# Side-chain replacements in a nanobody against a GIY-YIG nuclease family protein

The target was a GIY-YIG nuclease family protein from a Candidatus Bathyarchaeota archaeon, possibly a single domain of it.

Target sequence: MKKKFVYIHISSLGDDVRIVSVSSTLPNAMGKTAKFMERHELDKGYRLNAIEKWEQNSESELPEEIWEYKFTRIDKPKRWVSSKEKRQLTS

Starting nanobody, numbered sequentially along the chain: EVQLVESGGGQVETGGSLRLSCQASGSGFSYYYMAWFRQRPGKEREFVATISSVDDDTTYGSSVKGRFTISRDNAKSTVYLQMNSLKPEDTAVYYCYAQRGLKISWGQGTQVTVSS

Predicted starting complex, target first:
Amino acid sequence: MKKKFVYIHISSLGDDVRIVSVSSTLPNAMGKTAKFMERHELDKGYRLNAIEKWEQNSESELPEEIWEYKFTRIDKPKRWVSSKEKRQLTS
Amino acid sequence: EVQLVESGGGQVETGGSLRLSCQASGSGFSYYYMAWFRQRPGKEREFVATISSVDDDTTYGSSVKGRFTISRDNAKSTVYLQMNSLKPEDTAVYYCYAQRGLKISWGQGTQVTVSS
């Protein structure tokens, strides 16, 4: 099978962690995440929202990439990172 | 399933400083969103600070913004909370928190006591 990916929006607020959406493309995941955050703006400041990229049928315990929705916008993400790339962004 | 161990708690005078550390064990630390929460006497657990796994951006609760600084060192699998200008109302049990995907971990907590 050729490699295929899914993009999972995971949202958390303290112990409340849930999968909000699953999409086949990053733009769709980002759009859904932005709409979700418009409805939850009262949780501003501490609700974590991430999109995780996963290869289908992989046995990996880690995602390929992670993006975080900033409270304001996600439609032009400037940040995606693996553990190595995250270090580069903070220097 | 990361395991978290806090250290650095203790007693300090008003206006003083403390630095909390949280050592994580397990793989994939750099993928985890790290945060600090606290539970003050008679209050519910509240958010203190978080640091993004994506870009190390930080967010703070309004009562600590400007006084507390969260940071992380991925090479050491450690997150820190620098607490400056401490007040008696900062007295609490401080908890380290890690989250990736649906996996959440809490530390056991470390007591911080700020005396007048």

All structures and changes in binding described here were predicted from each variant's modelled interface, and none was measured.

## Asp55Tyr and Gly101Ile

In the nanobody's CDR2, Asp55 formed a salt bridge with target Lys70 while lying near the like-charged Glu68. Gly101, in CDR3, made a backbone hydrogen bond to target Glu52. The design with tyrosine and isoleucine at these positions ranked lower than its parent, the starting nanobody. It could not be placed reliably on the target. Either the missing charge or the added bulk may have been responsible.

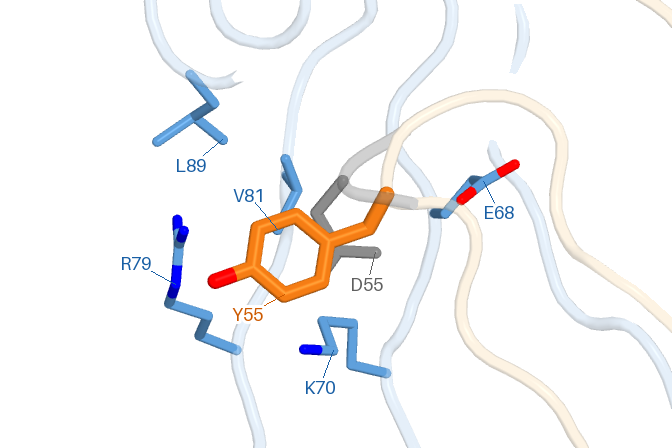
Asp55Tyr near target Glu68, Lys70 and Val81, with the old side chain gray, the new one orange and target residues blue. Throughout, dashed lines are the polar contacts of just the one model drawn; the text goes by what most predictions agree on, which may be fewer bonds.

## Tyr33His and Ser53Ala

Tyr33 of CDR1 rested against target Leu48 and Glu68, and Ser53 of CDR2 only grazed target Lys86. Replacing them with histidine and alanine gave a predicted gain, and this design became the parent. His33 kept Leu48 but no longer reached Glu68, while Ala53 still just brushed Lys86. These contacts did not explain the gain, and neither replacement could be credited alone.

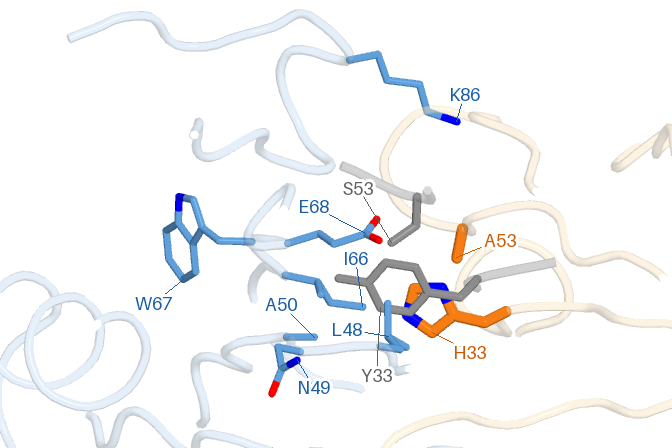
Tyr33His and Ser53Ala with target Leu48, Glu68 and Lys86.

## Tyr31Trp, Arg100Lys and Ile104Asp

Tyr31 of CDR1 and Arg100 of CDR3 both lay against target Leu62 and Pro63, and the arginine also hydrogen-bonded to the backbone of target Glu61. Ile104 of CDR3 contacted target Asp15 and Val17. With tryptophan, lysine and aspartate in their places, the design ranked far lower and had no dependable binding geometry. An aspartate facing both an acid and a hydrophobic side chain was a plausible culprit, though the other replacements may have contributed.

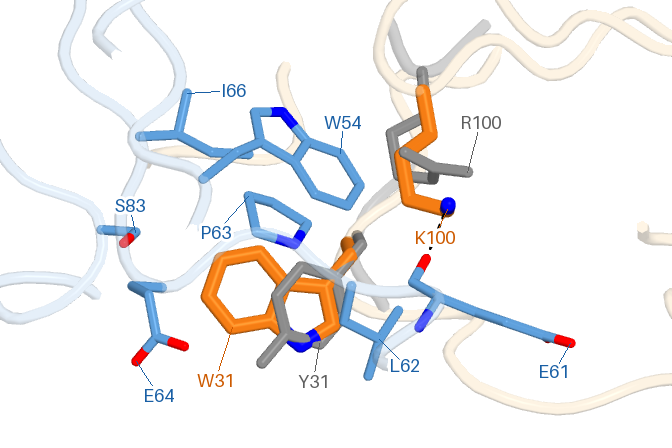
Tyr31Trp and Arg100Lys beside target Glu61, Leu62 and Pro63.

## Ser52Asp

The next design put aspartate in place of CDR2 Ser52, whose hydroxyl hydrogen-bonded to target Glu68. The result was a predicted loss. Asp52 found a salt bridge with target Lys70, but it also pressed against Glu68. Trading a hydrogen bond for a contact between like charges probably cost more than the new bridge returned.

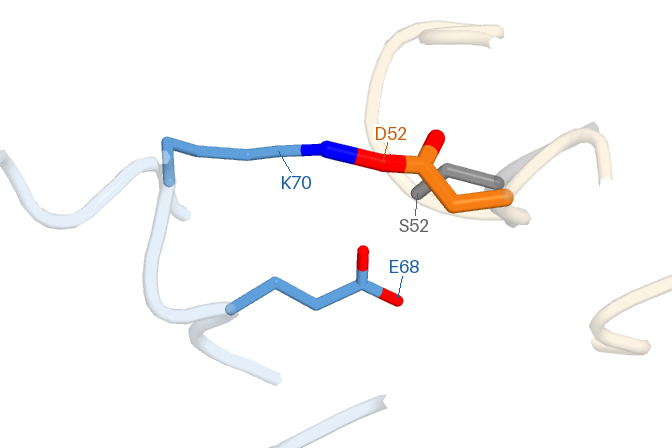
Ser52Asp next to target Glu68 and Lys70.

## Val54Trp, Asp57Leu and Arg100Glu

CDR2 Val54 nestled among target Ile66, Glu68, Val81 and Ser82, and nearby Asp57 paired with target Lys70. Arg100 of the nanobody held the target's Glu61 backbone. Replacing them with tryptophan, leucine and glutamate brought a large predicted loss, and the model settled on no convincing complex. Each was a possible cause: a bulky ring in a snug site, a deleted salt bridge, and an acid introduced near Glu61.

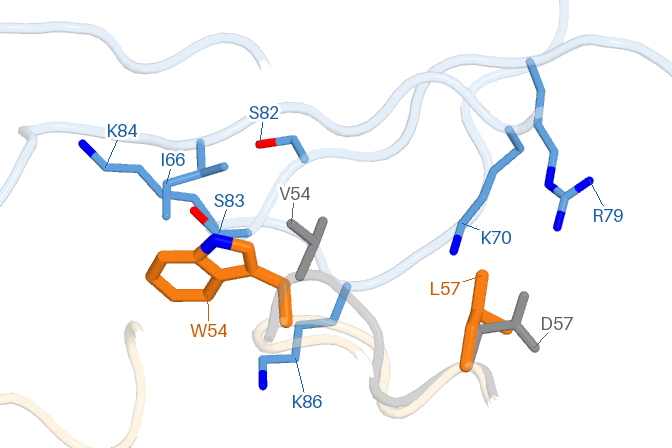
Val54Trp and Asp57Leu laid onto the parent's pose, with target Ile66, Lys70 and Ser82.

## Tyr31Leu and Ser52Arg

Here leucine replaced the nanobody's Tyr31, which touched target Leu62 and Pro63, and arginine replaced Ser52, the partner of target Glu68. This design fell far below the parent, with its position on the target unresolved. Arginine complements a glutamate in charge, but it may have been too long for a site occupied by serine. The leucine's share could not be separated.

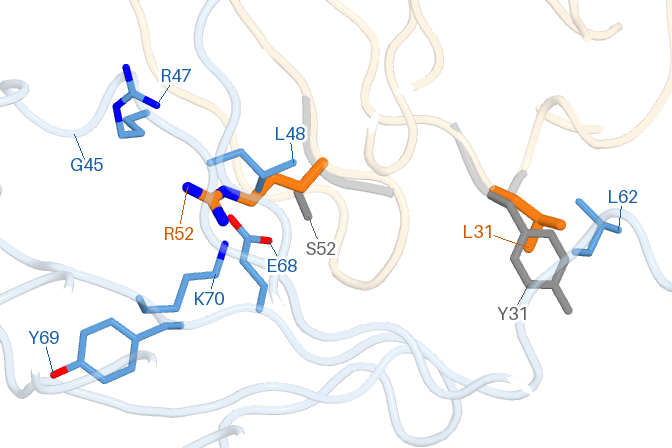
Tyr31Leu and Ser52Arg laid onto the parent's pose, with target Leu62, Glu68 and Lys70.

## Tyr31Ile and Asp56Gly

The nanobody's Tyr31, against target Leu62 and Pro63, became isoleucine, and CDR2 Asp56, in only marginal contact with target Lys86, became glycine. The ranking was essentially unchanged, and the parent was retained. Ile31 kept Leu62 without Pro63, and Gly56 made no consistent contact. Unless the two effects cancelled, neither the ring nor this acid was essential in this parent.

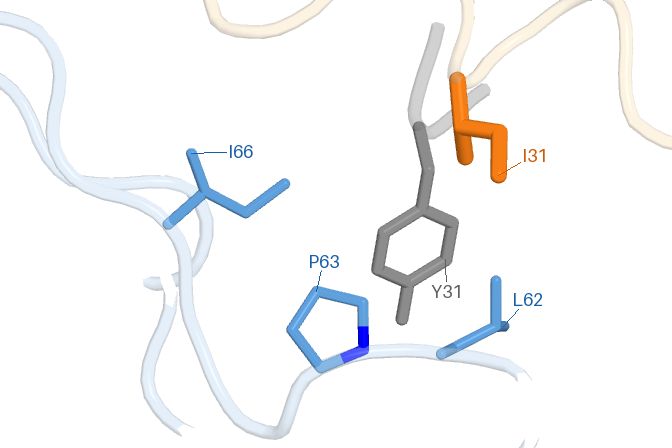
Tyr31Ile beside target Leu62, Pro63 and Ile66.

## Tyr97Ser

Tyr97, at the base of CDR3, lay against target Gly14 and hydrogen-bonded to its backbone. Shortening it to serine produced a large predicted loss. No trustworthy arrangement of the complex emerged. Glycine leaves its backbone exposed for a ring to lie against, and serine probably had neither the surface nor the reach to stand in, despite its hydroxyl.

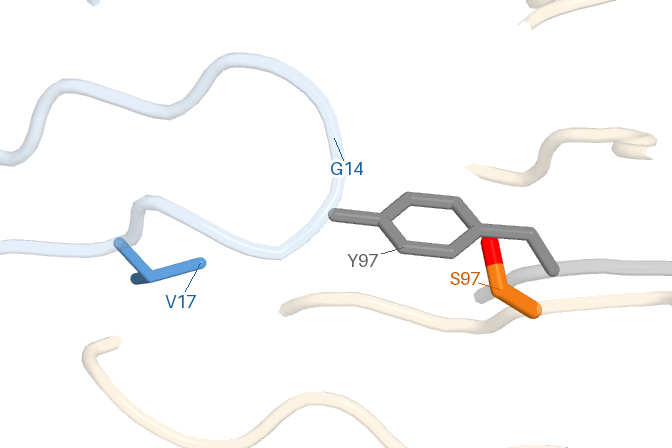
Tyr97Ser with target Gly14 and Val17.

## Tyr97Trp

The same tyrosine, with its ring contact and hydrogen bond to target Gly14, was next replaced by tryptophan. The design ranked far lower. Trp97 kept a hydrogen bond to that backbone but lost the close packing. Elsewhere in CDR3, Gln99 lost packing with target Ser12, and Leu102 exchanged target Val17 for Ile10. The larger ring seemed to disturb the loop's seating, suggesting that this site needed tyrosine's particular shape.

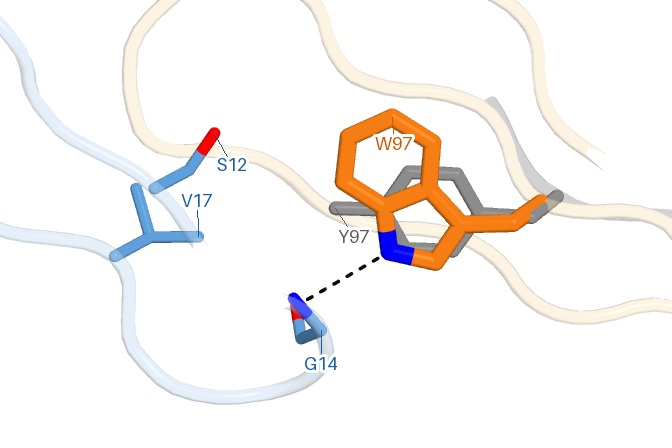
Tyr97Trp with target Ser12, Gly14 and Val17.

## Gly101Pro

Proline was substituted for CDR3 Gly101, whose backbone hydrogen-bonded to target Glu52. A large predicted loss followed, with no reliable placement of the nanobody. Proline lacks an amide hydrogen to donate and restricts the backbone. Since isoleucine here had also been part of a lower-ranking design, the loop may have needed glycine's small size or flexibility as well.

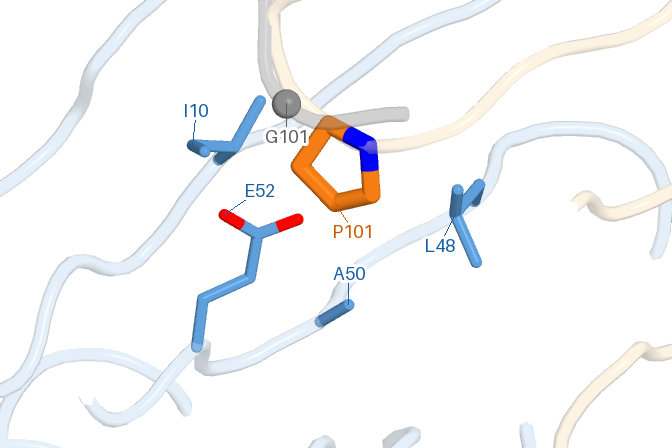
Gly101Pro near target Ile10, Leu48, Ala50 and Glu52.

## Val54Gly

This replacement removed the side chain of CDR2 Val54, which contacted target Ile66, Glu68, Val81 and Ser82. The design ranked far below the parent, and its binding mode was uncertain. Glycine presumably left a gap in a partly hydrophobic patch and loosened the loop. Taken with the earlier design containing Trp54, this pointed to a preference for a compact nonpolar side chain.

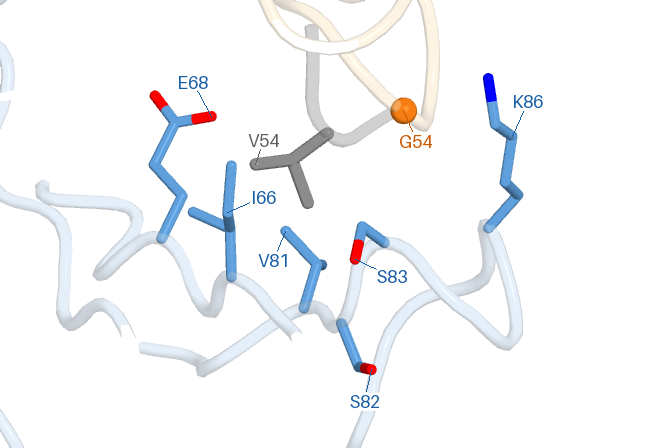
Val54Gly laid onto the parent's pose, with target Ile66, Glu68, Val81 and Ser82.

## Ala53Glu, Asp57Tyr and Gly101Arg

In the parent nanobody, Ala53 skimmed target Lys86, Asp57 bridged to target Lys70, and Gly101 bonded through its backbone to target Glu52. Introducing glutamate, tyrosine and arginine gave a large predicted loss and no credible docked structure. Although Glu53 and Arg101 were opposite in charge to the nearby target residues, all three side chains grew and the Asp57 bridge was removed. Any of these changes could have mattered.

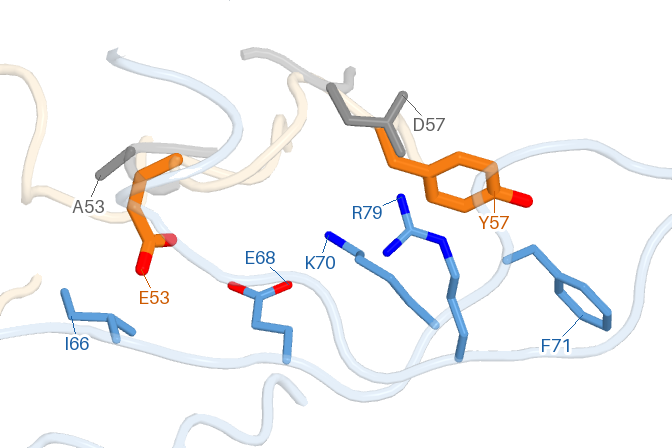
Asp57Tyr and Ala53Glu near target Ile66, Glu68 and Lys70.

## Asp57Ser, Tyr97Val and Leu102Phe

Serine replaced the nanobody's Asp57, partner of target Lys70, and valine replaced Tyr97 at target Gly14. Phenylalanine replaced CDR3 Leu102, which lay along target strand residues Val17, Arg18 and Ile19. The design ranked much lower, and its orientation on the target remained unclear. Given the single replacements at position 97, losing the tyrosine could have been enough, so little was learned about Ser57 or Phe102.

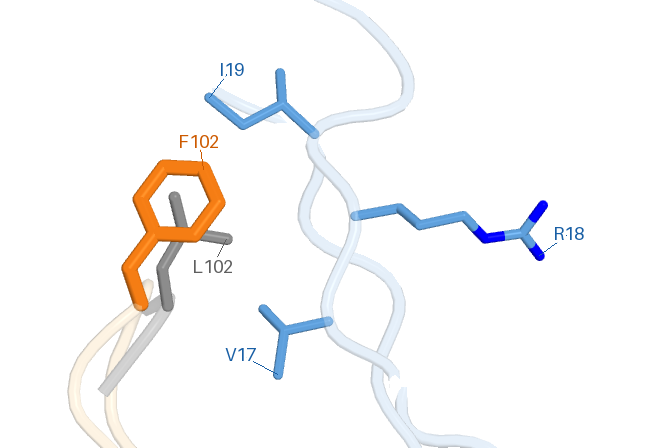
Leu102Phe against target Val17, Arg18 and Ile19.

## Gly28Phe, His33Tyr and Ile104Val

Gly28 of CDR1 scarcely reached target Leu62, His33 contacted target Leu48, and CDR3 Ile104 touched target Asp15 and Val17. With phenylalanine, the original tyrosine and valine at these positions, the design ranked higher and became the parent.

Phe28 lay against target Glu61 and Leu62, Tyr33 regained Glu68, and Val104 kept only Val17. Among the other nanobody residues, Gln99 shifted its packing from target Ser12 to Val17, Tyr31 lost target Pro63, and framework Trp106 lost a hydrogen bond to target Asp15. The added aromatic surface in CDR1 was a reasonable explanation for the gain, but no replacement was isolated.

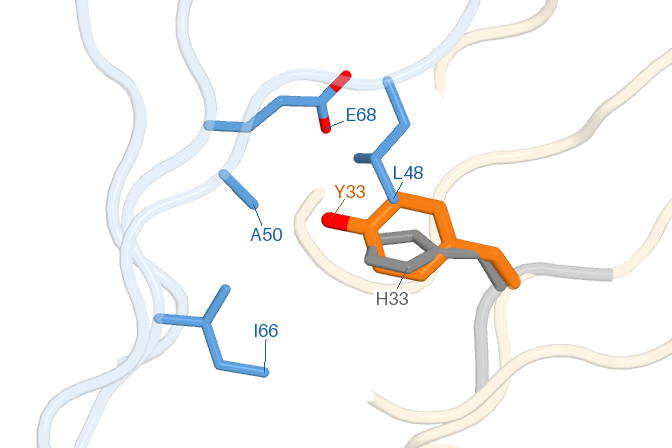
His33Tyr with target Leu48, Ala50, Ile66 and Glu68.

## Asp55Leu

CDR2 Asp55 now touched target Val81, as well as bridging to Lys70 and sitting near Glu68. Leucine in its place gave a predicted loss. Leu55 contacted all three, and the backbone of nanobody residues 53 to 55 gained hydrogen bonds to Glu68. However, both Asp55's and Asp57's bridges to Lys70 disappeared, and Phe28 lost target Glu61. The charge pairing was apparently worth more than the new contacts and the relief of repulsion.

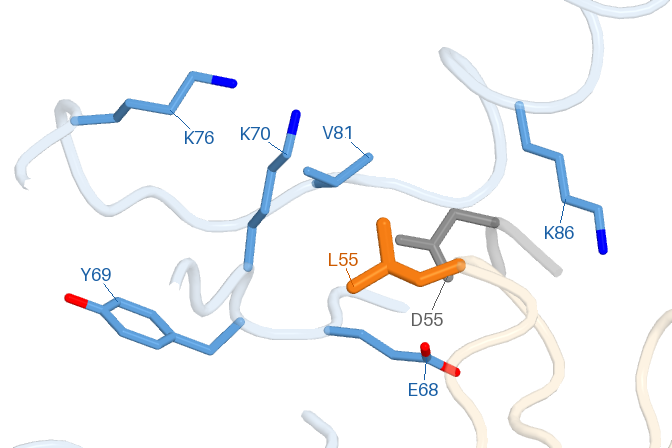
Asp55Leu among target Glu68, Lys70 and Val81.

## Ser52Arg

Arginine was now tried alone in place of the nanobody's Ser52, which still hydrogen-bonded to target Glu68. It ranked lower than the parent. Arg52 made a salt bridge with Glu68 but also lay against the like-charged target Lys70, mirroring the difficulty with aspartate. With an acid and a base so close together on the target, either charge probably met repulsion that a small neutral hydroxyl avoided.

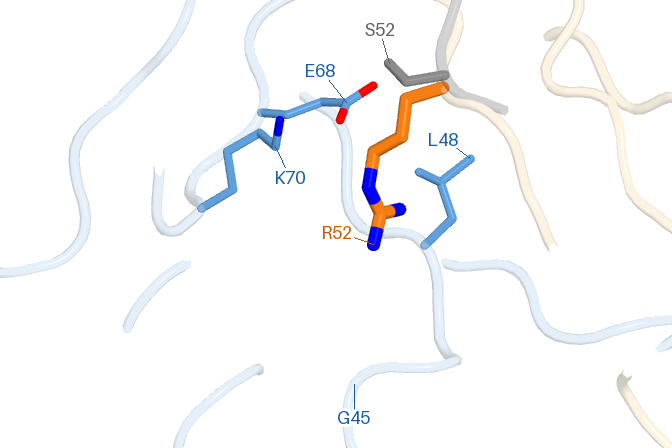
Ser52Arg with target Gly45, Leu48, Glu68 and Lys70.

## Thr50Ile, Asp56Ala and Val104Pro

CDR2 Thr50 had no persistent target contact, Asp56 formed a salt bridge with target Lys86 in this parent, and CDR3 Val104 touched target Val17. Their replacement by isoleucine, alanine and proline led to a large predicted loss. Ile50 and Ala56 made no lasting contact, while Pro104 stayed against Val17. The lost bridge may have counted, although an earlier parent had tolerated Gly56. Strain within the nanobody was also possible, as the contacts hardly accounted for so large a drop.

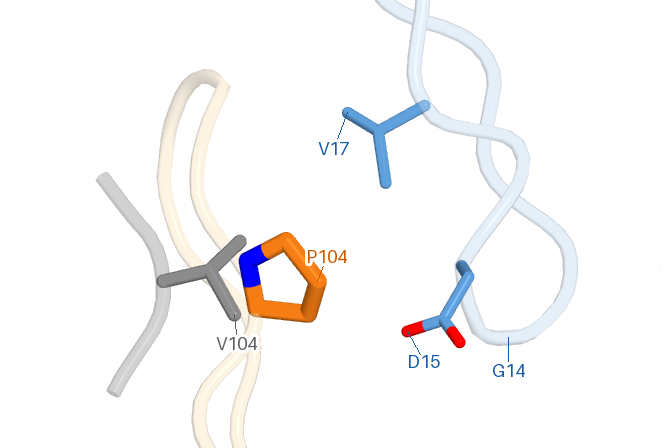
Val104Pro near target Gly14, Asp15 and Val17.

## Val104Ile

The nanobody's Val104, resting on target Val17, was returned to isoleucine. This design ranked about level with the parent, which was kept. Ile104 made only glancing contact with target Asp15 and Val17. Either branched side chain seemed acceptable, which suggested that the earlier three-part gain owed more to its CDR1 replacements.

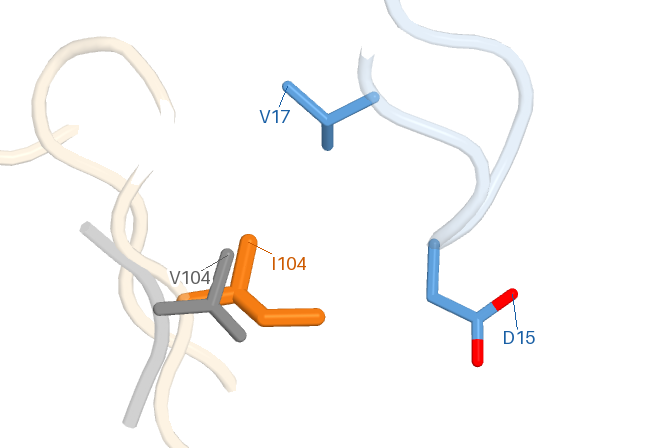
Val104Ile beside target Asp15 and Val17.

## Gln99Asn

Gln99 of CDR3 hydrogen-bonded to target Ser12 and leaned on target Val17. Shortening it by one methylene to asparagine yielded a predicted gain, and the replacement was kept. Asn99 preserved the Ser12 bond and gave up Val17, while the nanobody's Trp106 gained contact with target Gly14 and a hydrogen bond to Asp15. The shorter amide may have let this edge sit closer. However, the same Trp106 contacts had appeared in lower-ranking designs, so they were not a sufficient explanation.

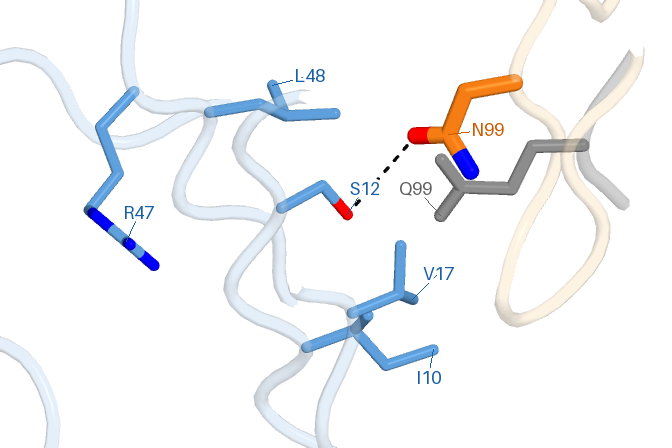
Gln99Asn with target Ile10, Ser12 and Val17.

## The resulting nanobody and the target's preferences

The Gln99Asn design was the best overall: EVQLVESGGGQVETGGSLRLSCQASGSFFSYYYMAWFRQRPGKEREFVATISAVDDDTTYGSSVKGRFTISRDNAKSTVYLQMNSLKPEDTAVYYCYANRGLKVSWGQGTQVTVSS

It differed from the start by Gly28Phe, Ser53Ala, Gln99Asn and Ile104Val, with position 33 back at tyrosine. It ranked far higher than the starting nanobody, although its predicted interface was only moderately confident.

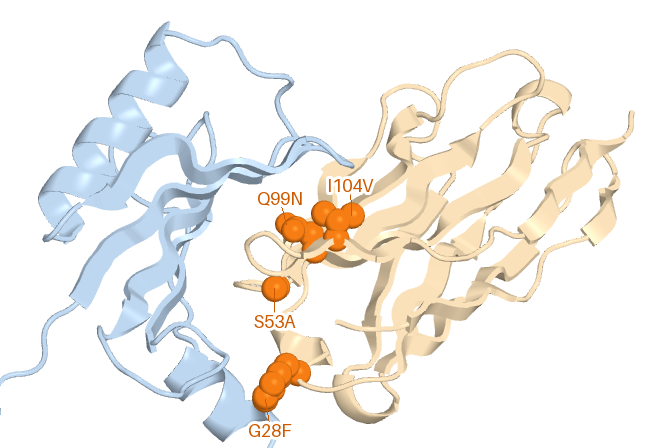
The final complex, with the target pale blue, the nanobody pale orange and side chains that differ from the start as orange spheres.

Around target Glu68 and Lys70, the predictions favored a CDR2 with a small neutral hydrogen-bond donor at 52 and a compact hydrophobic residue at 54, reaching target Ile66 and Val81. Aspartates at 55 and 57 paired with Lys70, though only position 55 was tested alone.

In CDR3, they favored tyrosine at 97 against target Gly14, a short amide at 99 for target Ser12, glycine at 101, and valine or isoleucine at 104 near target Val17. Leu102 covered target Ile10 and Val17 to Ile19, and Arg100 held the target's Glu61 backbone, but both were replaced only in combinations. The best design also set CDR1 aromatics against target Leu62 and Leu48, with position 31 apparently able to accept isoleucine. Framework Phe37, Phe47 and Trp106 added contacts with target Gly14, Tyr46 and Asp15.

The predictions disfavored either charge at nanobody position 52, loss of the side chain at 54 or the acid at 55, a smaller or larger residue at 97, and proline at 101. Extra contacts or a new salt bridge did not ensure a predicted gain when they disturbed an existing pairing or brought like charges together.